# Sequence edits in an antibody Fv designed against 4a-hydroxytetrahydrobiopterin dehydratase

The target was a bacterial 4a-hydroxytetrahydrobiopterin dehydratase.

Target sequence: MTDEQITEQLSQLPGWQREKDAITKTFRFSTYMDGIRFVQQVAEQAEKLNHHPDLHIGYCVVTVSSTTHDSGGITYKDFTLARQIETRKRLMTGTDGESLTPSNWGQSPWSK

Starting heavy chain (HC) and light chain (LC), each numbered sequentially: VH: QITLKESGPTLVKPTQTLTLTCTFSGFSLSTGVGVDSWIRQPPGKALEWLASILGSDLKRYNPSLKSRLTVTKDTSKNQVVLTMTNMDPVDTATYYCARKDVSDLNYWGQGTLVTVSS VL: DIQMTQSPSSLSTSVGDRVTITCRASQDILLFLAWYQQKPGKAPKLLIYDADDLESGVASRFSGSGSGTDFTFTISSLQPEDVATYFCQQYLTFPWTFGQGTKLEIK

Predicted starting complex, target first:
Amino acid sequence: MTDEQITEQLSQLPGWQREKDAITKTFRFSTYMDGIRFVQQVAEQAEKLNHHPDLHIGYCVVTVSSTTHDSGGITYKDFTLARQIETRKRLMTGTDGESLTPSNWGQSPWSK
Amino acid sequence: QITLKESGPTLVKPTQTLTLTCTFSGFSLSTGVGVDSWIRQPPGKALEWLASILGSDLKRYNPSLKSRLTVTKDTSKNQVVLTMTNMDPVDTATYYCARKDVSDLNYWGQGTLVTVSS
Amino acid sequence: DIQMTQSPSSLSTSVGDRVTITCRASQDILLFLAWYQQKPGKAPKLLIYDADDLESGVASRFSGSGSGTDFTFTISSLQPEDVATYFCQQYLTFPWTFGQGTKLEIK
């Protein structure tokens, strides 16, 4: 993809950034298990698309990074995956997961 | 809730310039996210994409009409404006503004019929 | 530009029947395809995006499938309120382009 094409696609995906040859976004969650459920949804979309991101799972955060290794850079496949991730996150949380902190979500007896 | 409403003239004469305004409610254009578009539909015909403003003021125009189209965003009035020069009777259509978020064009105005005749 | 060819142009069938409409893209558009419903005098309503994902609030009898160049839209059991024109749209690249539509009627 050209730099103009990448800019065009990124302007449609809030919070996604280009990092060299990848597109990346960090998602924050009110509970650790919401982050794990999000990871499962991402994995299912990745399998469906036969295109897999790198996932970094921290405490109540998940960082997604996607590139197309066969092409040595960013392709439309990376943006298809990012769109699928965003729509699945919307269905799971009702809005952007990084901005949702309902008062009851952080009240797990297992959280610190 | 997000709503869009088109406003402008419903009758123009050939060669005149059309200016249409899309006013947003329930959402601020200053956020710089999403894609705001103008799409037209001649009576009984397919939809035709005209122009879009992508989040950071990136603009795209239908190549067959590019010399006639200008799209602008006025965040202080929460409006997107389409200007189309040199109107012709074949440009008679219902004009819609529409917004794309993460899915596709999921918010539409009601549309406004613009008739071009002498 | 990517041309979208839709088939059939019109369809007349009975309440409860399965309805299938196809859309073909002139180039590979991956999953960047949407389906819309439009009733006379109304704006289009988004039903399906990314080929097979249901828009929020859309009935489950509507579904989509396909990827690349060949896409299918299905109504599993036609209801009276489904009388409308249906059309596809690609949004992989500008200019965004629409199919000419399929007019669906009940016998």

All structures and effects on binding came from computation rather than experiment.

## Step 1: HC L54→I + LC F94→Y

HC L54→I + LC F94→Y, in CDR-H2 and CDR-L3, gave a much poorer predicted binder and was discarded. The leucine had rested against target E8, S11 and Q12, and the phenylalanine against target E8. The variant could not be placed reliably. Altered branching or the added hydroxyl may have disturbed the fit along this helix.

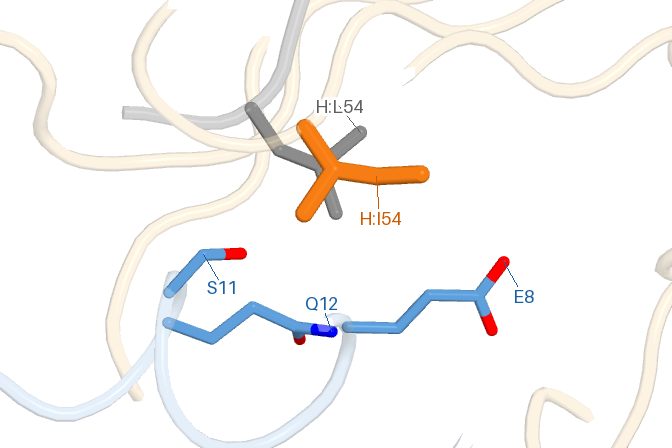
HC L54→I beside target E8, S11 and Q12, with the old side chain gray, the new one orange and target residues blue. Only one of the repeated predictions is pictured each time, with dashes for its possible hydrogen bonds; the text follows the consensus of the predictions, so the two can differ.

## Step 2: HC K100→Y + HC V102→W

The modelled interaction became far weaker with HC K100→Y + HC V102→W in CDR-H3, so the parent sequence was retained. The lysine had hydrogen-bonded to target Q12, while the valine had touched target E86 and T87 and formed a backbone hydrogen bond to R83. No dependable binding geometry remained, possibly because two aromatic side chains crowded the loop.

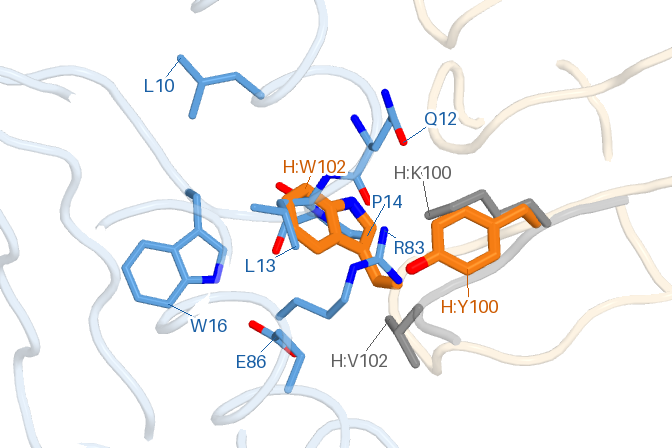
HC K100→Y + HC V102→W overlaid on the parent pose, near target Q12, P14, R83 and E86.

## Step 3: HC K100→D + HC D101→Q

HC K100→D + HC D101→Q, also in CDR-H3, was predicted to diminish binding sharply and was dropped. It replaced the lysine bonded to target Q12 and neutralized the aspartate that had formed a salt bridge with target R90. Relieving the like-charge pairing of HC K100 and target R83 apparently did not compensate, although the new contacts could not be assigned.

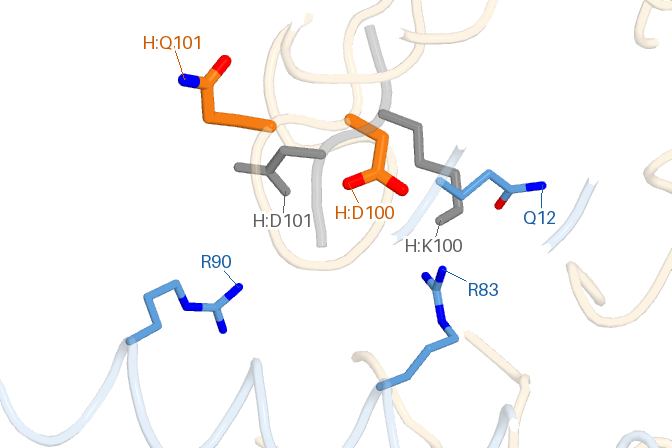
HC K100→D + HC D101→Q with target Q12, R83 and R90.

## Step 4: HC V102→D + LC F94→K

HC V102→D + LC F94→K, in CDR-H3 and CDR-L3, was predicted to be very harmful and was not kept. The complex became too uncertain to interpret. Both edits put charges in place of nonpolar contacts, and the aspartate may have been repelled by target E86. Any attraction between the new lysine and target E8 was seemingly insufficient.

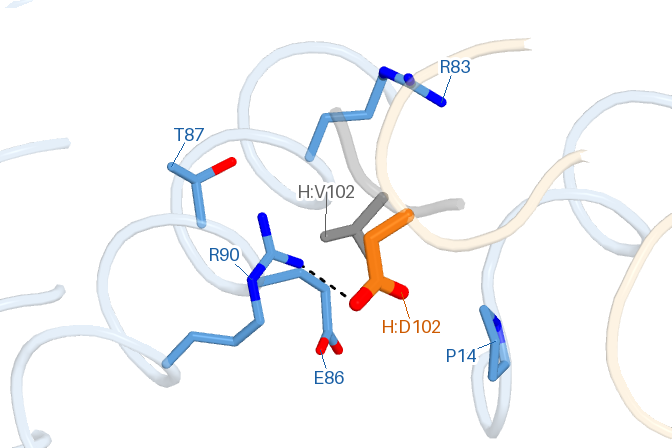
HC V102→D among target R83, E86, T87 and R90.

## Step 5: HC R60→D

With HC R60→D in CDR-H2, the modelled interaction weakened greatly, and the parent sequence stood. The arginine had formed salt bridges with target E4 and E8. No trustworthy pose emerged for the variant, but the charge reversal probably turned attraction to this acidic patch into repulsion.

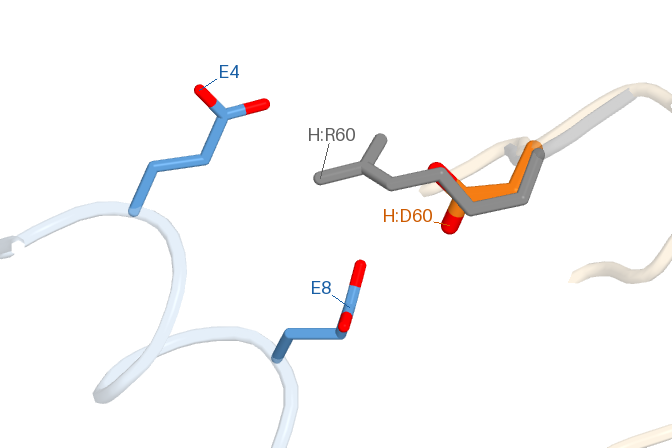
HC R60→D superimposed on the parent pose, with target E4 and E8.

## Step 6: HC K100→M

The CDR-H3 edit HC K100→M produced a far poorer predicted binder and was rejected. Methionine kept much of lysine's length and removed the positive charge near target R83, but could not donate the hydrogen bond to target Q12. The variant's placement was unresolved. Lysine's amino group appeared to be worth more than any repulsion it caused.

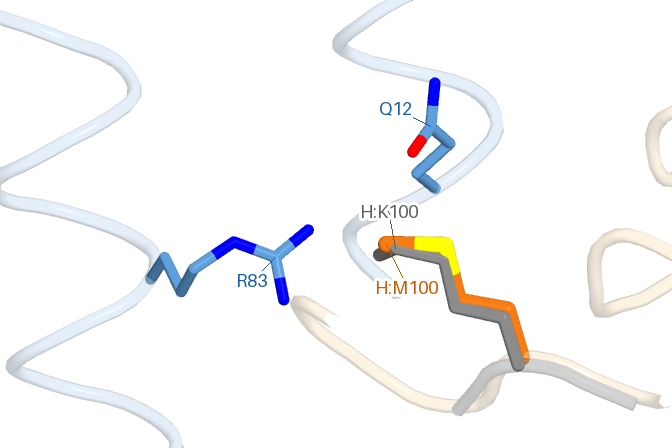
HC K100→M overlaid on the parent pose, with target Q12 and R83.

## Step 7: LC F94→L

LC F94→L in CDR-L3 was predicted to diminish binding severely and was set aside. The ring had lain against target E8, and with leucine the Fv had no reliable orientation. Together with the paired edits to tyrosine and lysine, this suggested a preference for a flat, wholly nonpolar ring.

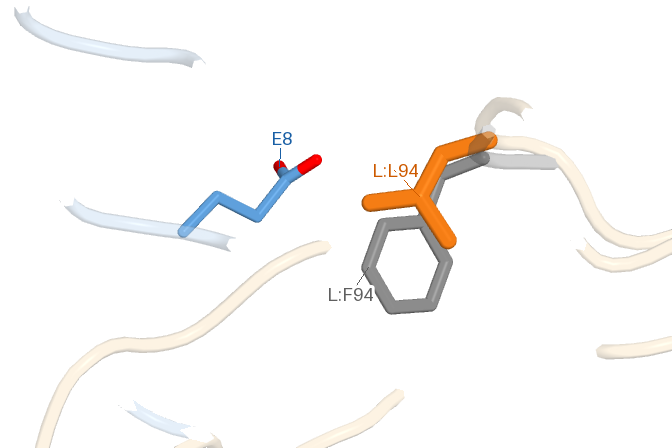
LC F94→L superimposed on the parent pose, beside target E8.

## Step 8: HC D101→N + LC D53→Q

HC D101→N + LC D53→Q, in CDR-H3 and CDR-L2, was predicted to be harmless but offered no gain, and was not adopted. The aspartates lost their salt bridges to target R90 and R88, respectively. The asparagine instead met target W110, and the glutamine grazed target K48 and R88. Neither bridge appeared essential, perhaps because exposed ion pairs compete with water.

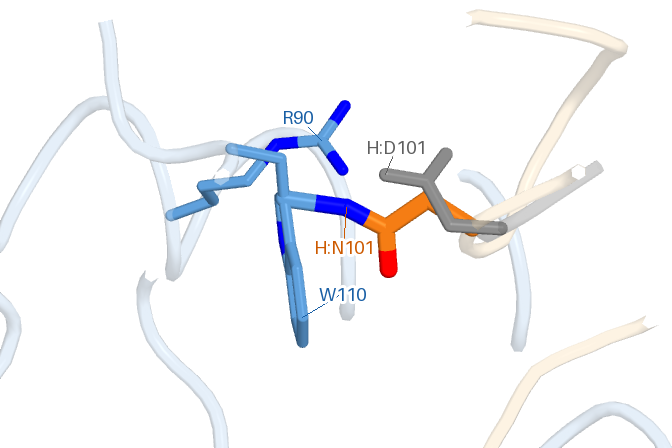
HC D101→N with target R90 and W110.

## Step 9: HC V102→I

HC V102→I in CDR-H3 was predicted to boost binding greatly, and the variant became the parent sequence. Isoleucine preserved the backbone hydrogen bond to target R83 and the contacts with E86 and T87, and also reached target R90. One extra carbon probably filled space beside the helix while retaining valine's nonpolar, β-branched character, a combination that neither tryptophan nor aspartate had offered.

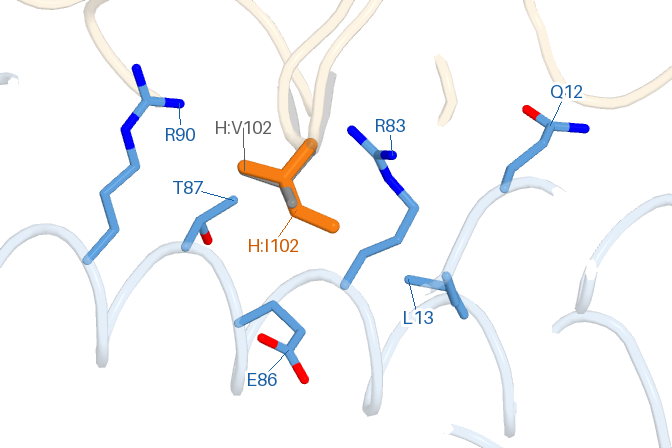
HC V102→I among target R83, E86, T87 and R90.

## Step 10: HC K100→V + LC Y49→L

The modelled interaction got weaker with HC K100→V + LC Y49→L, in CDR-H3 and the LC framework, and neither edit was kept. The valine made no consistent contact in place of the hydrogen bond to target Q12. The leucine only brushed target R83, whereas the tyrosine had leaned on T87.

HC I102 gained contact with target L13, but the HC D101 salt bridge to target R90 disappeared, as did the backbone hydrogen bonds from HC I102 and HC S103 to target R83. The pair thus seemed to unsettle much of CDR-H3.

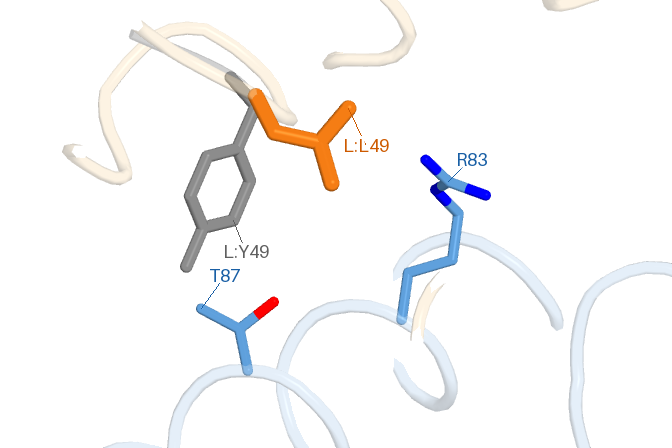
LC Y49→L with target R83 and T87.

## Step 11: LC L30→F + LC D53→Q

LC L30→F + LC D53→Q, in CDR-L1 and CDR-L2, gave a better predicted binder, and both edits entered the parent sequence. The leucine had contacted target Y76 and K77, whereas the phenylalanine lay against M1 and Y76. LC position 53 exchanged its salt bridge with target R88 for contact with Q84.

The pose shifted, moving LC F32 from target T80 to Y76. HC K100 settled against target Q12 and HC I102 against target R83, although both CDR-H3 backbone hydrogen bonds to R83 were lost. An aromatic ring plausibly suited the methionine and tyrosine surface, but neither edit was tested alone.

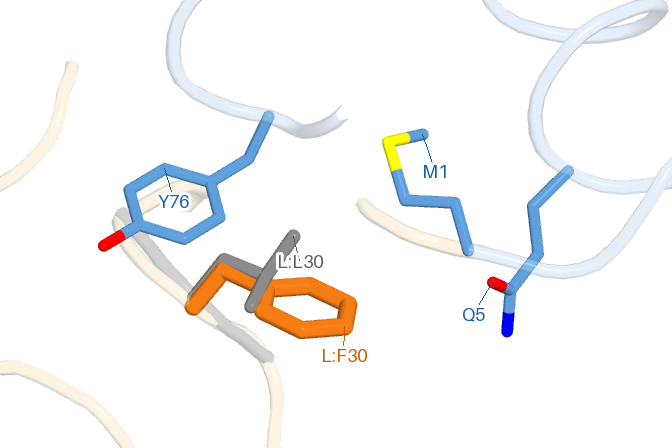
LC L30→F near target M1, Q5 and Y76, with the previous binder laid onto the new pose.

## Step 12: HC S103→Y

HC S103→Y in CDR-H3 was predicted to be harmful and was discarded. The serine had scarcely reached target R83, while the tyrosine contacted target E86, R90 and W110 and hydrogen-bonded to W110. As the Fv moved, HC D104 formed a salt bridge with target R83, HC I102 met target P14, and LC F32 regained target T80.

However, HC K100, D101 and I102 lost their respective interactions with target Q12, R90 and R83. The bulky ring may have displaced contacts more valuable than those it added.

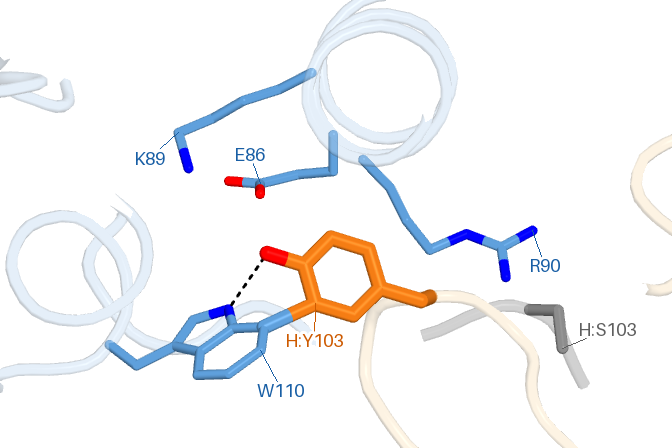
HC S103→Y near target E86, R90 and W110, with the previous binder laid onto the new pose.

## Step 13: HC R60→I + LC Y49→F

A much poorer predicted binder resulted from HC R60→I + LC Y49→F, in CDR-H2 and the LC framework, so the parent sequence was retained. The edits removed the charge that had paired with target E8 and the hydroxyl that had bonded to target Q84. The variant could not be positioned with confidence, and either loss might have been responsible.

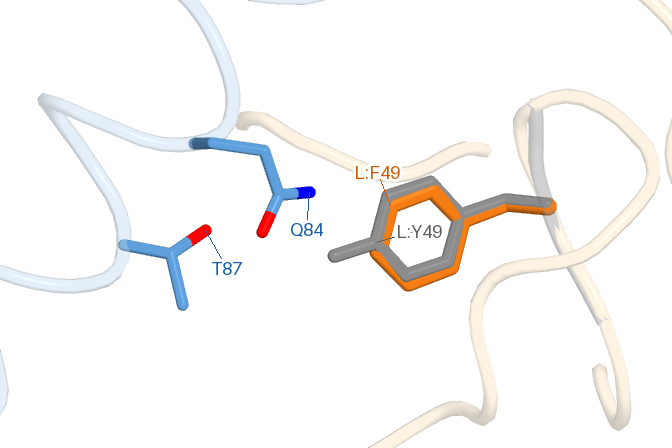
LC Y49→F overlaid on the parent pose, with target Q84 and T87.

## Step 14: LC F32→M + LC D50→Q

LC F32→M + LC D50→Q, in CDR-L1 and CDR-L2, left the modelled interaction about as strong as before and was not carried forward. The phenylalanine had touched target M1, Q9, Y76, F79 and R83, whereas methionine met T80 and R83. Glutamine replaced the salt bridge to target R83 with hydrogen bonds to that residue's backbone and to T87.

In the shifted pose, LC L31, Q53 and T93 gained interactions with target Q84, R88 and Y76, respectively, while HC V33 and K100 no longer rested on target P14 and Q12. Gains and losses apparently balanced.

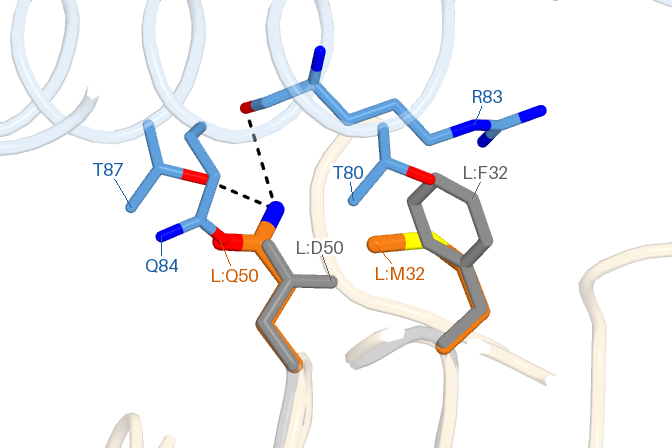
LC F32→M + LC D50→Q near target T80, R83 and T87, with the previous binder laid onto the new pose.

## Step 15: LC F30→I + LC D50→T

LC F30→I + LC D50→T, in CDR-L1 and CDR-L2, was predicted to diminish binding greatly and was dropped. It removed the ring beside target M1 and Y76 and the charge paired with target R83, leaving no well-defined complex. Threonine may have been too short to compensate as glutamine seemed to, but its effect could not be separated from the loss of the ring.

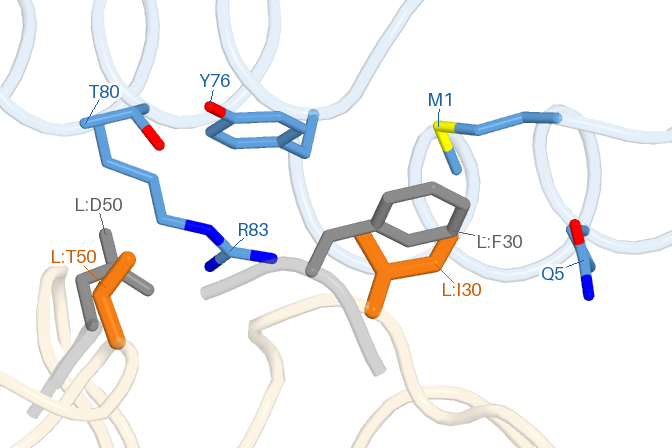
LC F30→I + LC D50→T with target M1, Y76, T80 and R83.

## Step 16: LC L92→S

The modelled interaction became far weaker with LC L92→S in CDR-L3, and the edit was rejected. Leucine had pressed against target Q5 and made a backbone hydrogen bond to Q9. The variant's contacts were uncertain. Since serine could in principle make the same backbone bond, the loss of nonpolar bulk was the likelier cause.

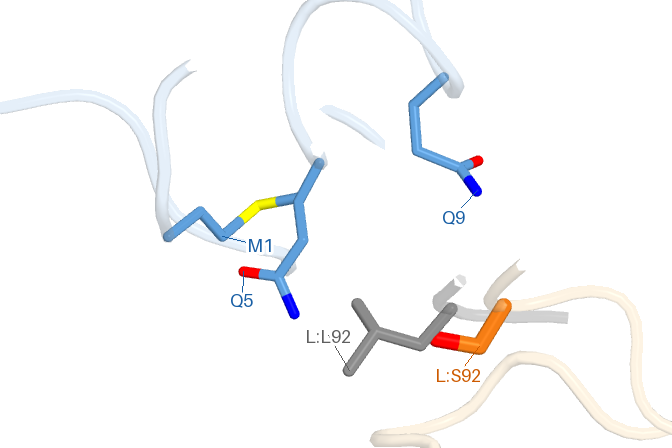
LC L92→S with target M1, Q5 and Q9.

## Final design and target preferences

The best design came from step 11 and carried HC V102→I + LC L30→F + LC D53→Q. It was a far better predicted binder than the starting Fv, and its interface was modelled with moderate confidence.

Final sequence: VH: QITLKESGPTLVKPTQTLTLTCTFSGFSLSTGVGVDSWIRQPPGKALEWLASILGSDLKRYNPSLKSRLTVTKDTSKNQVVLTMTNMDPVDTATYYCARKDISDLNYWGQGTLVTVSS VL: DIQMTQSPSSLSTSVGDRVTITCRASQDIFLFLAWYQQKPGKAPKLLIYDADQLESGVASRFSGSGSGTDFTFTISSLQPEDVATYFCQQYLTFPWTFGQGTKLEIK

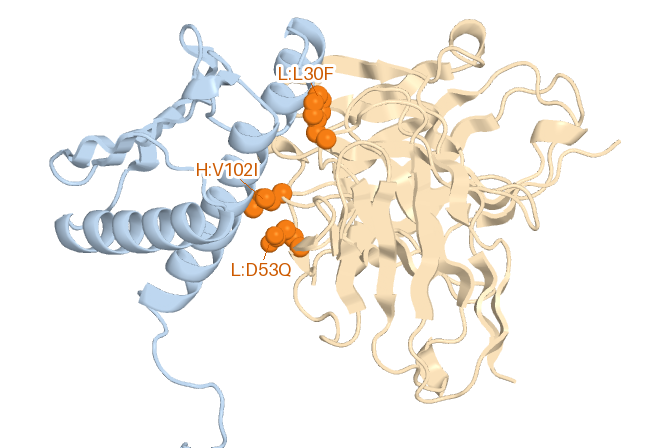
The whole final complex, with the target pale blue, the binder pale orange and the side chains changed from the start as orange spheres.

Along the target's N-terminal helix, the predictions favored a positive arginine at HC 60 facing E8, lysine at HC 100 beside Q12, and a nonpolar leucine at LC 92 against Q5. They also favored phenylalanine at LC 94, although it was tested only in the starting design and was not among the final contacts. Against target R83, E86 and R90, they preferred a modestly larger aliphatic residue, isoleucine, at HC 102. An aromatic ring at LC 30 near target M1 and Y76 was favored jointly with a neutral glutamine at LC 53.

The predictions argued against reversing the charge at HC 60, replacing HC K100, shrinking LC L92 to serine, or adding a bulky ring at HC 103. Salt bridges from HC D101, LC D50 and LC D53 could give way to amides in some combinations, and additional contacts were not favored when they displaced the existing CDR-H3 interactions with target Q12, R83 and R90.